# Fitting a minibinder to the helices of profilin

A tyrosine near the C-terminus of profilin offers a binder both a broad aromatic ring and a hydroxyl for hydrogen bonding. It belongs to a largely helical site where the two ends of this actin-binding protein lie side by side.

The target is profilin: MSWQAYVDTSLVATGHIDKGAIVSAAGDSAWATSADFQLKPEEMKAISSIVSENKAAIDKAFAEGLYIGGERYVLTRVEGRSLYARAGRLGVAVAKTTQAIVVGHHGEAQVAGNATSTVEALADYLIGQGY

The starting design is a 90-residue minibinder: SRYEVIRLVDEGVAILKIFIKTGVLPKDRARLVRILRRIASLAERLGVDMKHVKALRKIAYELEVGGKSDWALYSLWAEDAMEDIKREVQ

Modelled complex:
């Protein structure tokens, strides 16, 4: 099973996520991404720090925003290993596992709660598998 | 028997691969749910790692009560768990 299959099937094919990625827990490499969903190195590091419960990173992101693909999202929720950020009706849900970070973007026609639940479910599964 | 597990895994995986490829739910969705539960029961009696047995039971429930979105979410996990069980009994 490839990491790309998890992005394509377990995230995007649900209909709740329009673009996704799986990133190393350290935030230093993308293991899989949807087309046109390229996270910059500094963006992956920021995400990793926030979902690793780094207080300074969380405070900075609340004050300055979280950048995804060069676009600014307003961080609205951080709960332990998870975050949610929005730009208007667009949103990004993130959940950390032991070895990975699951990232799910949703569009204007999609619902934040469904996107978040989808990302959290995949993260829970990966944790149970030792990732 | 381990041979029944292997046969059921092959059938269950074939059903899931069609769904993964086409995005179309099978007409008899209950059949896959029954296959998953039967594999879980047989695997448990054969002493397979309970991690996989528990995963199949959870997924069987989610596919039974869910729709297309849930099938997309859980299908690869069901396939992985079944293949792991097959590997353990071979």
């Amino acid at each position: 099973m490839s990491w790309q299959a998890y992005v394509d099937t377990s995230l995007v094919a649900t209909g709740h996520i329009d673009k996704g990625a799986i990133v190393s827990a350290a935030g230093d490499s993308a293991w899989a991404t949807s087309a046109d969903f390229q996270l910059k190195p500094e963006e992956m590091k920021a995400i990793s720090s926030i979902v690793s419960e780094n207080k300074a990173a969380i405070d900075k992101a609340f004050a300055e925003g979280l950048y995804i693909g060069g676009e600014r999202y307003v961080l609205t929720r951080v709960e332990g290993r998870s975050l949610y950020a929005r730009a208007g009706r667009l949103g990004v849900a993130v959940a950390k596992t032991t070895q990975a970070i699951v990232v799910g973007h949703h569009g204007e026609a999609q619902v934040a709660g469904n996107a978040t639940s989808t990302v959290e479910a995949l993260a829970d599964y990966l944790i149970g598998q030792g990732y | 028997s381990r041979y029944e597990v292997i046969r059921l895994v092959d059938e269950g995986v074939a059903i899931l691969k069609i769904f993964i490829k086409t995005g179309v739910l099978p007409k008899d969705r209950a059949r896959l749910v029954r296959i998953l539960r039967r594999i879980a029961s047989l695997a448990e009696r054969l002493g397979v790692d309970m991690k996989h047995v528990k995963a199949l039971r959870k997924i069987a429930y989610e596919l039974e009560v869910g729709g297309k979105s849930d099938w997309a979410l859980y299908s690869l996990w069901a396939e992985d768990a079944m293949e792991d069980i097959k590997r353990e009994v071979q």

All structures and binding effects here are computed predictions, and experiments might show something different.

At the start, the binder engages through helix 4. Its Ser69 and Ala72 sit by target Thr14, Leu73 spans target Ser10 and Ala121, and Leu76 covers target Met1, Ala5, Tyr6 and Thr9. Binder Trp77 leans on that C-terminal tyrosine, Tyr125, while Asp80 hydrogen-bonds to target Tyr6. Each variant is built on the running best and compared with it.

## 1. L76V + W77L

This pair is predicted to be strongly advantageous. On helix 4, Val76 keeps target Met1, Tyr6 and Thr9 but releases Ala5. Leu77 gives up the tryptophan's hydrogen bond to target Ser10 and its contacts with Ala121 and Leu122, settling against Tyr6 and Tyr125.

Helix 3 also joins in: His52 hydrogen-bonds to target Gln129, and Ala55 meets target Tyr125. Smaller side chains may let the binder sit closer, though neither substitution can be credited alone. Both are carried forward.

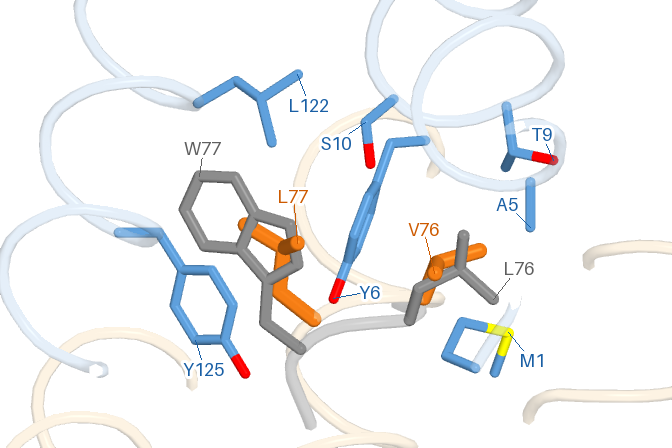
L76V + W77L among target residues including Tyr6, Thr9 and Tyr125, with old side chains gray, new ones orange and the target's blue. Each close-up shows one of several predicted models, with close polar atoms joined by dashes; only those that persist from model to model count as bonds in the text.

## 2. K51Q

The substitution is predicted to be damaging. Lys51, on helix 3, rests against target Gln129; glutamine keeps that contact and adds a backbone hydrogen bond to it. The contacts do not explain the decline, and Lys51 stays.

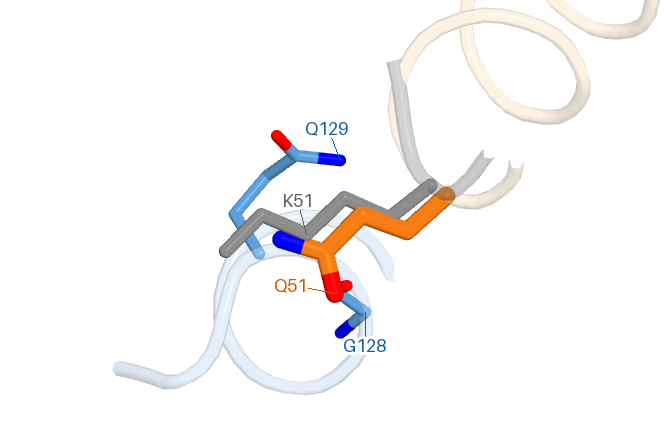
K51Q beside target Gly128 and Gln129.

## 3. V76P + D84N

Together, these are predicted to be advantageous. Pro76 holds target Met1 and Thr9 but loses Tyr6, while Ile20 on binder helix 1 gains contact with Thr9. Position 84, further along helix 4, only grazes target Gln129 before and after.

Proline usually strains a helix, but its compact nonpolar ring may suit this patch. Its contribution cannot be separated from that of removing the charge at 84, and both substitutions enter the running best.

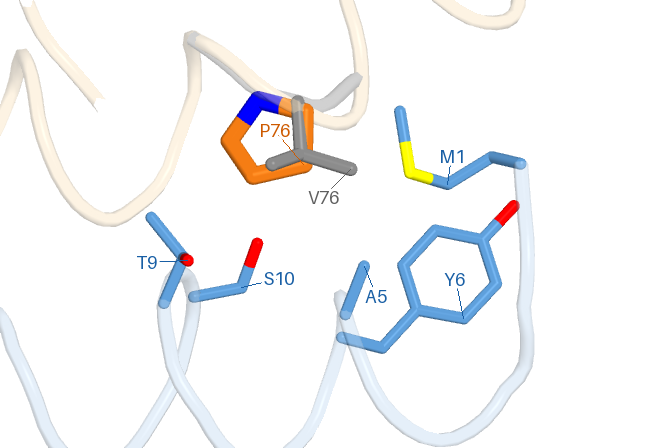
V76P facing target Met1, Ala5, Tyr6, Thr9 and Ser10.

## 4. I20Y + L73H

A strongly damaging effect is predicted. Tyr20 loses the isoleucine's contact with target Thr9. Leu73 lay against target Ser10 and Ala121, with a backbone hydrogen bond to Ser10; His73 instead meets target His16 and hydrogen-bonds to Thr118.

The binder shifts, separating its Ser69 from target Thr14 and its Ala72 from target Ala13. A polar ring may fit the leucine's place poorly, although Tyr20 could share the blame. Neither is kept.

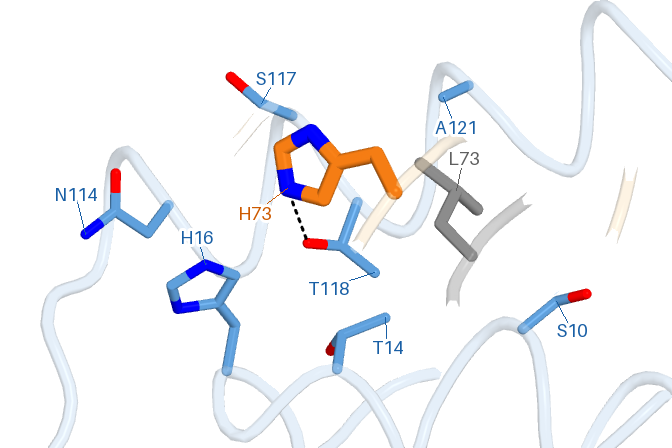
L73H amid target residues including Ser10, His16, Thr118 and Ala121.

## 5. P76S

Serine here is predicted to be damaging. It exchanges the proline's contacts with target Met1 and Thr9 for a hydrogen bond to Ser10. Binder Ser69 moves from target Thr14 to a backbone hydrogen bond with His16, and binder Ile20 leaves target Thr9. The new bonds apparently fail to repay the lost packing, so Pro76 remains.

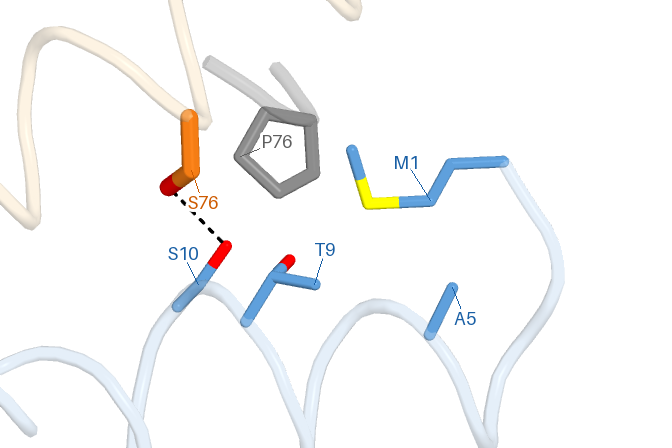
P76S near target Met1, Ala5, Thr9 and Ser10.

## 6. A72T + L77E

This variant is predicted to be severely damaging. Ala72 had touched target Ala13 and Thr14, and Leu77 target Tyr6 and Tyr125, but the binder can no longer be placed reliably. Burying a carboxylate against aromatic rings is a plausible cost, though the threonine may contribute. Both are dropped.

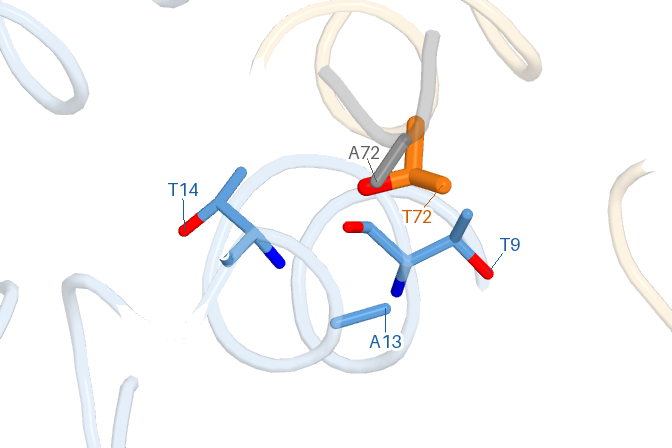
A72T by target Thr9, Ala13 and Thr14, with the variant superimposed on the earlier design's pose.

## 7. L73V + P76D

The combination is predicted to be damaging. The shorter Val73 touches target Thr118 in place of Ser10 and Ala121. Asp76 hydrogen-bonds to target Thr9 and Ser10 but leaves Met1, and binder Ser69 again loses target Thr14. As with serine, polar bonding at 76 may be a poor trade for nonpolar contact, but Val73 clouds that reading. The running best is unchanged.

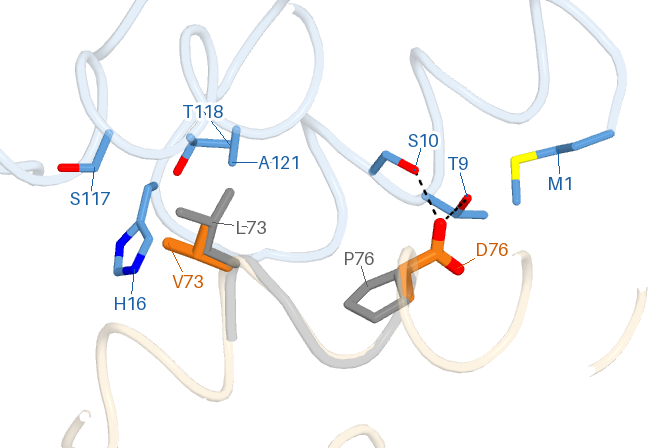
L73V + P76D near target Thr9, Ser10, Thr118 and Ala121, with the old binder superimposed on the new pose.

## 8. H52N + A72T

These substitutions are predicted to be damaging. Asn52 preserves the histidine's hydrogen bond to target Gln129, whereas Thr72 keeps target Thr14 but loses Ala13. Binder Ser69 also parts from target Thr14, and Ile20 from target Thr9. A branched side chain at 72 may nudge helix 4 out of place, though it is not tested alone. Neither is retained.

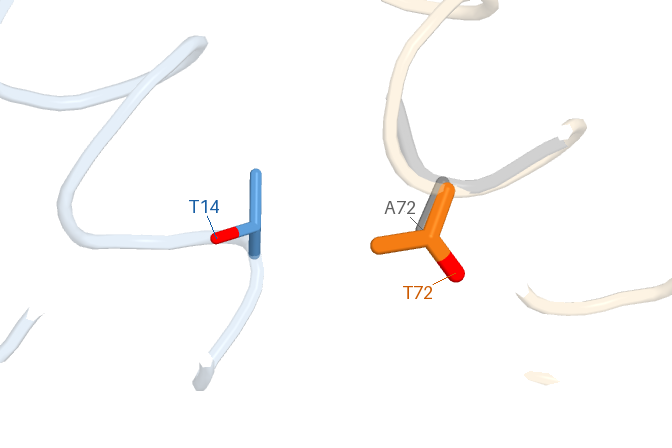
A72T beside target Thr14, with the old binder overlaid on the new pose.

## 9. L77M

Methionine is predicted to be advantageous. Where leucine touched target Tyr6 and Tyr125, Met77 reaches target Leu122, keeps Tyr125 and adds a backbone hydrogen bond to it. Binder Pro76 picks up target Tyr6, while Asp80 loses its hydrogen bond to that residue.

This single substitution earns the credit. A flexible, unbranched side chain probably follows the nonpolar surface better than leucine, without the bulk of tryptophan. Met77 joins the running best.

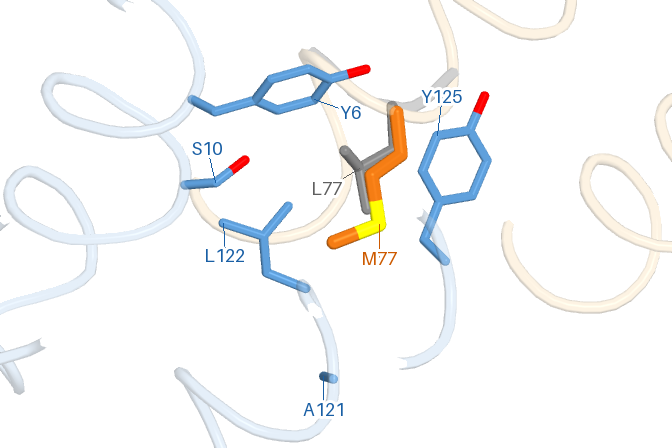
L77M among target Tyr6, Ser10, Ala121, Leu122 and Tyr125.

## 10. D80H

The change is predicted to be tolerated, with no clear gain. In the running best, Asp80 contacts target Met1 and Tyr125 and hydrogen-bonds to the latter. Histidine does the same and also reaches target Gln129, suggesting that the negative charge is dispensable. Asp80 stays.

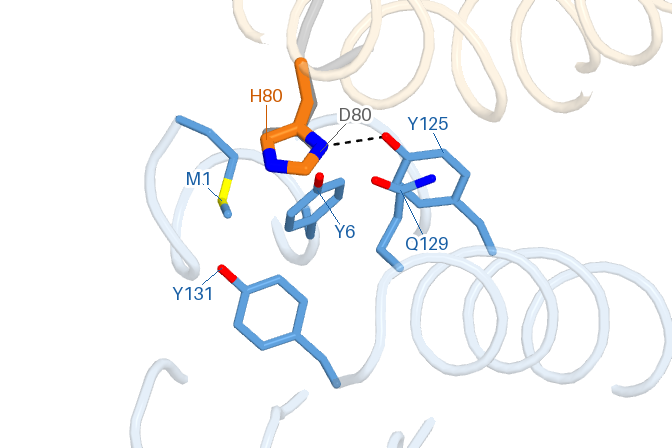
D80H with target Met1, Tyr6, Tyr125, Gln129 and Tyr131.

## 11. A72S

Serine at 72 is predicted to be tolerated. It retains the alanine's contacts with target Ala13 and Thr14 and hydrogen-bonds to the Ala13 backbone. Binder Ala81 gains a backbone hydrogen bond to target Tyr125. Such bonds may only replace those made with water, which would explain the even result. Ala72 is kept.

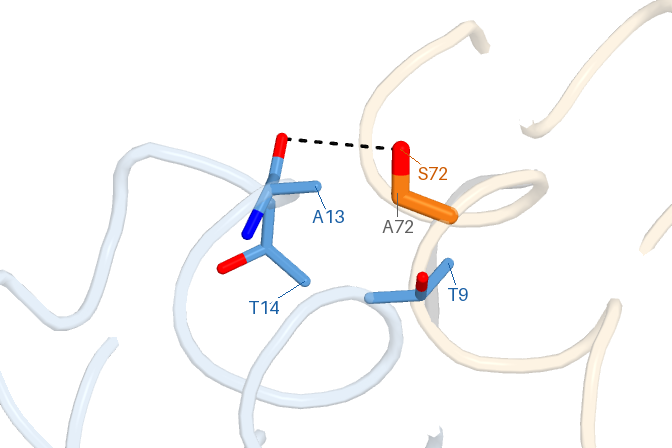
A72S next to target Thr9, Ala13 and Thr14.

## 12. A55V + A72H

Enlarging both alanines is predicted to be damaging. Val55 still meets target Tyr125, and His72 still meets target Ala13 and Thr14. Elsewhere, however, binder His52 loses its hydrogen bond to target Gln129, and Met77 and Asp80 lose theirs to target Tyr125. Asp80 turns to target Tyr6 and the Met1 backbone. Extra bulk at either position may alter how the binder sits, and the pair is set aside.

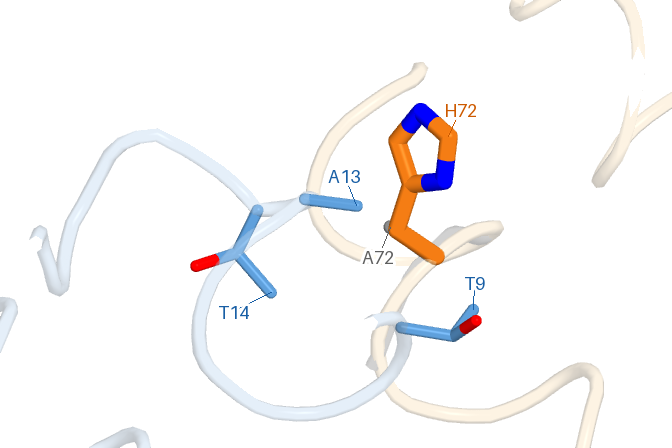
A72H alongside target Thr9, Ala13 and Thr14.

## 13. K51S + L73H

The prediction for this pair is strongly damaging, and no dependable bound arrangement emerges. Lys51 only brushed target Gly128 and Gln129, whereas Leu73 was seated against target Ser10 and Ala121. His73, shared with variant 4, is the likelier cause, although neither variant isolates it. The running best stands.

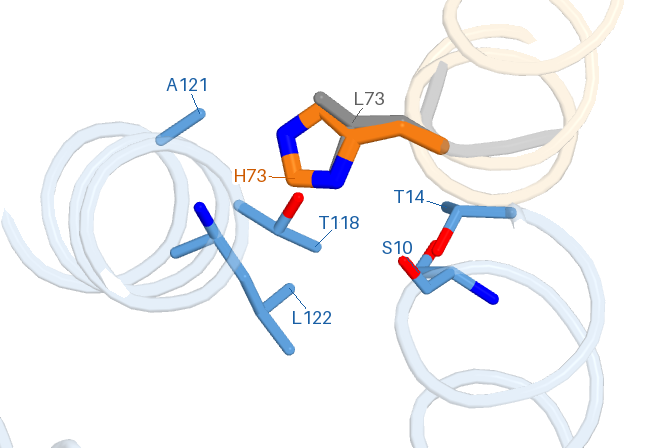
L73H near target Ser10, Thr118 and Ala121, with the variant overlaid on the earlier design's pose.

## 14. R2K + D80H

This variant is predicted to be neutral. Position 2, on helix 1, has no lasting contact with profilin as either residue. His80 again keeps the aspartate's partners and adds target Gln129, to which binder Lys51 now makes a backbone hydrogen bond. The result agrees with variant 10, and neither substitution is adopted.

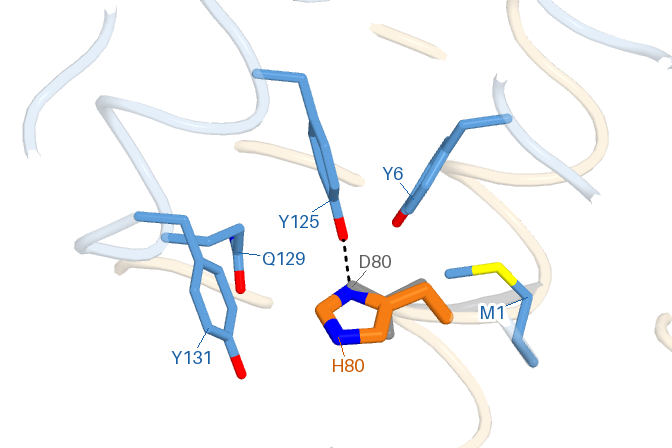
D80H surrounded by target Met1, Tyr6, Tyr125, Gln129 and Tyr131.

## 15. L8A

Trimming this helix 1 side chain is predicted to be tolerated. Neither leucine nor alanine engages the target consistently, which probably explains the lack of effect. Leu8 remains.

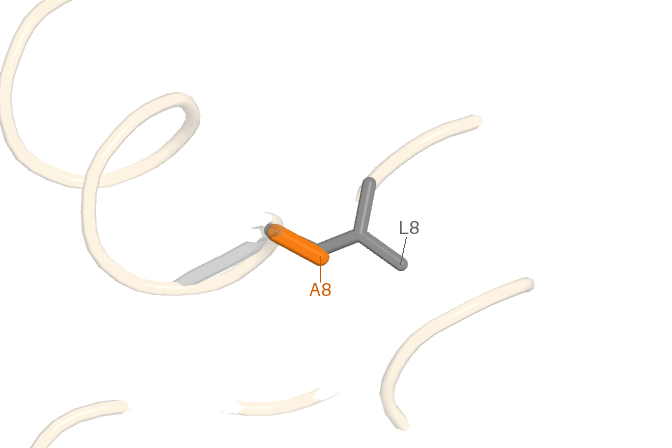
L8A, with no target residue near enough to be shown.

## 16. Y74F + E79N

The two helix 4 substitutions are predicted to be tolerated together. Tyr74 skims target Ala121, and phenylalanine loses even that. Glu79 lies against target Met1, which the shorter asparagine scarcely reaches. These contacts seem to contribute little, and the variant is not carried forward.

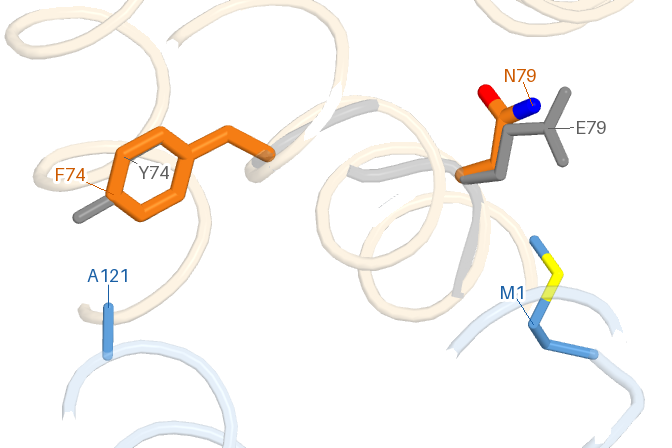
Y74F + E79N with target Met1 and Ala121.

## 17. E79Q

Glutamine is predicted to be neutral in effect. It has the glutamate's length and keeps its contact with target Met1, so charge appears unimportant here. Glu79 stays.

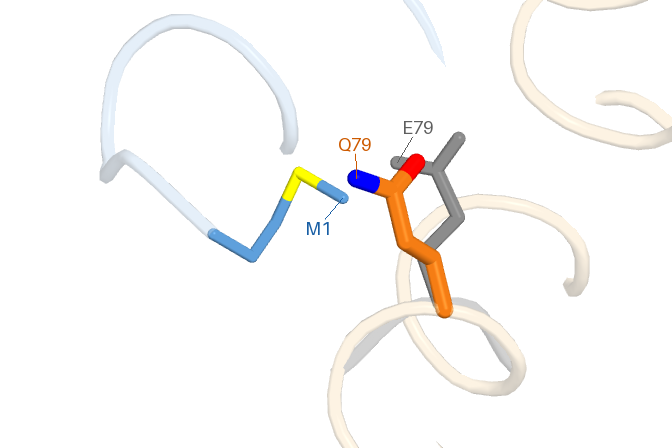
E79Q beside target Met1.

## 18. L73E

This substitution is predicted to be severely damaging. With the leucine gone from target Ser10 and Ala121, the binder has no trustworthy placement. A carboxylate would presumably shed water there without finding a compensating charge. Because it comes alone, this substitution shows the sensitivity of position 73 directly, and Leu73 is retained.

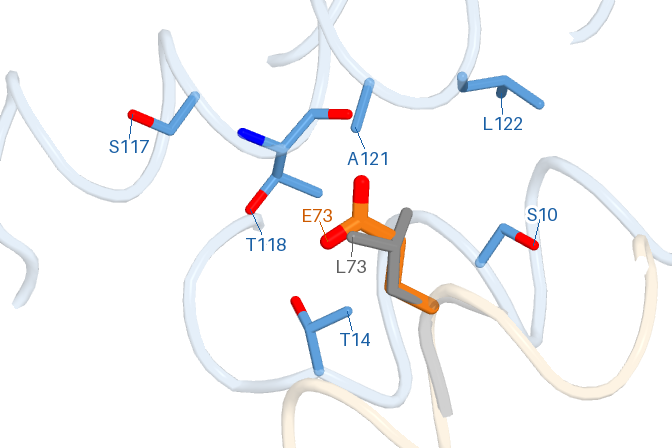
L73E near target Ser10, Thr118, Ala121 and Leu122, with the variant placed on the earlier design's pose.

## What profilin asks of a binder

The best design overall is variant 9: SRYEVIRLVDEGVAILKIFIKTGVLPKDRARLVRILRRIASLAERLGVDMKHVKALRKIAYELEVGGKSDWALYSPMAEDAMENIKREVQ

It differs from the start by L76P + W77M + D84N and is predicted to be far better, with a confidently modelled interface.

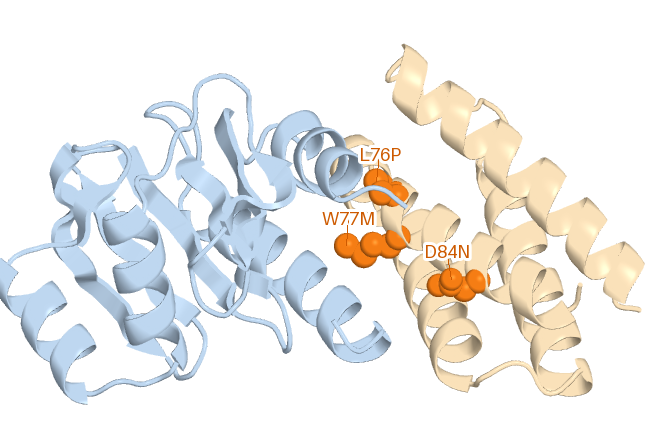
The whole final complex, with profilin pale blue, the binder pale orange and the side chains that differ from the start as orange spheres.

The predictions favor a nonpolar center on binder helix 4, at positions 73, 76 and 77. Leucine suits 73, against target Ser10 and Ala121. A compact residue suits 76, where proline covers target Met1, Tyr6 and Thr9 and outperforms serine. At 77, methionine is preferred to leucine and reaches target Leu122 and Tyr125.

Around this center, the favored designs keep alanine or serine at 72, facing target Ala13 and Thr14, and alanine at 55, facing target Tyr125. They also keep hydrogen bonds from binder Ser69 to the target Thr14 backbone and from binder His52 to target Gln129. Lysine fares better than glutamine at 51, while positions 79 and 80 accept the uncharged polar replacements tried.

The predictions argue against charged or polar side chains in the center, most clearly glutamate at 73, and more tentatively against added bulk at 55 and 72. They give no reason to trade good nonpolar packing for an extra hydrogen bond.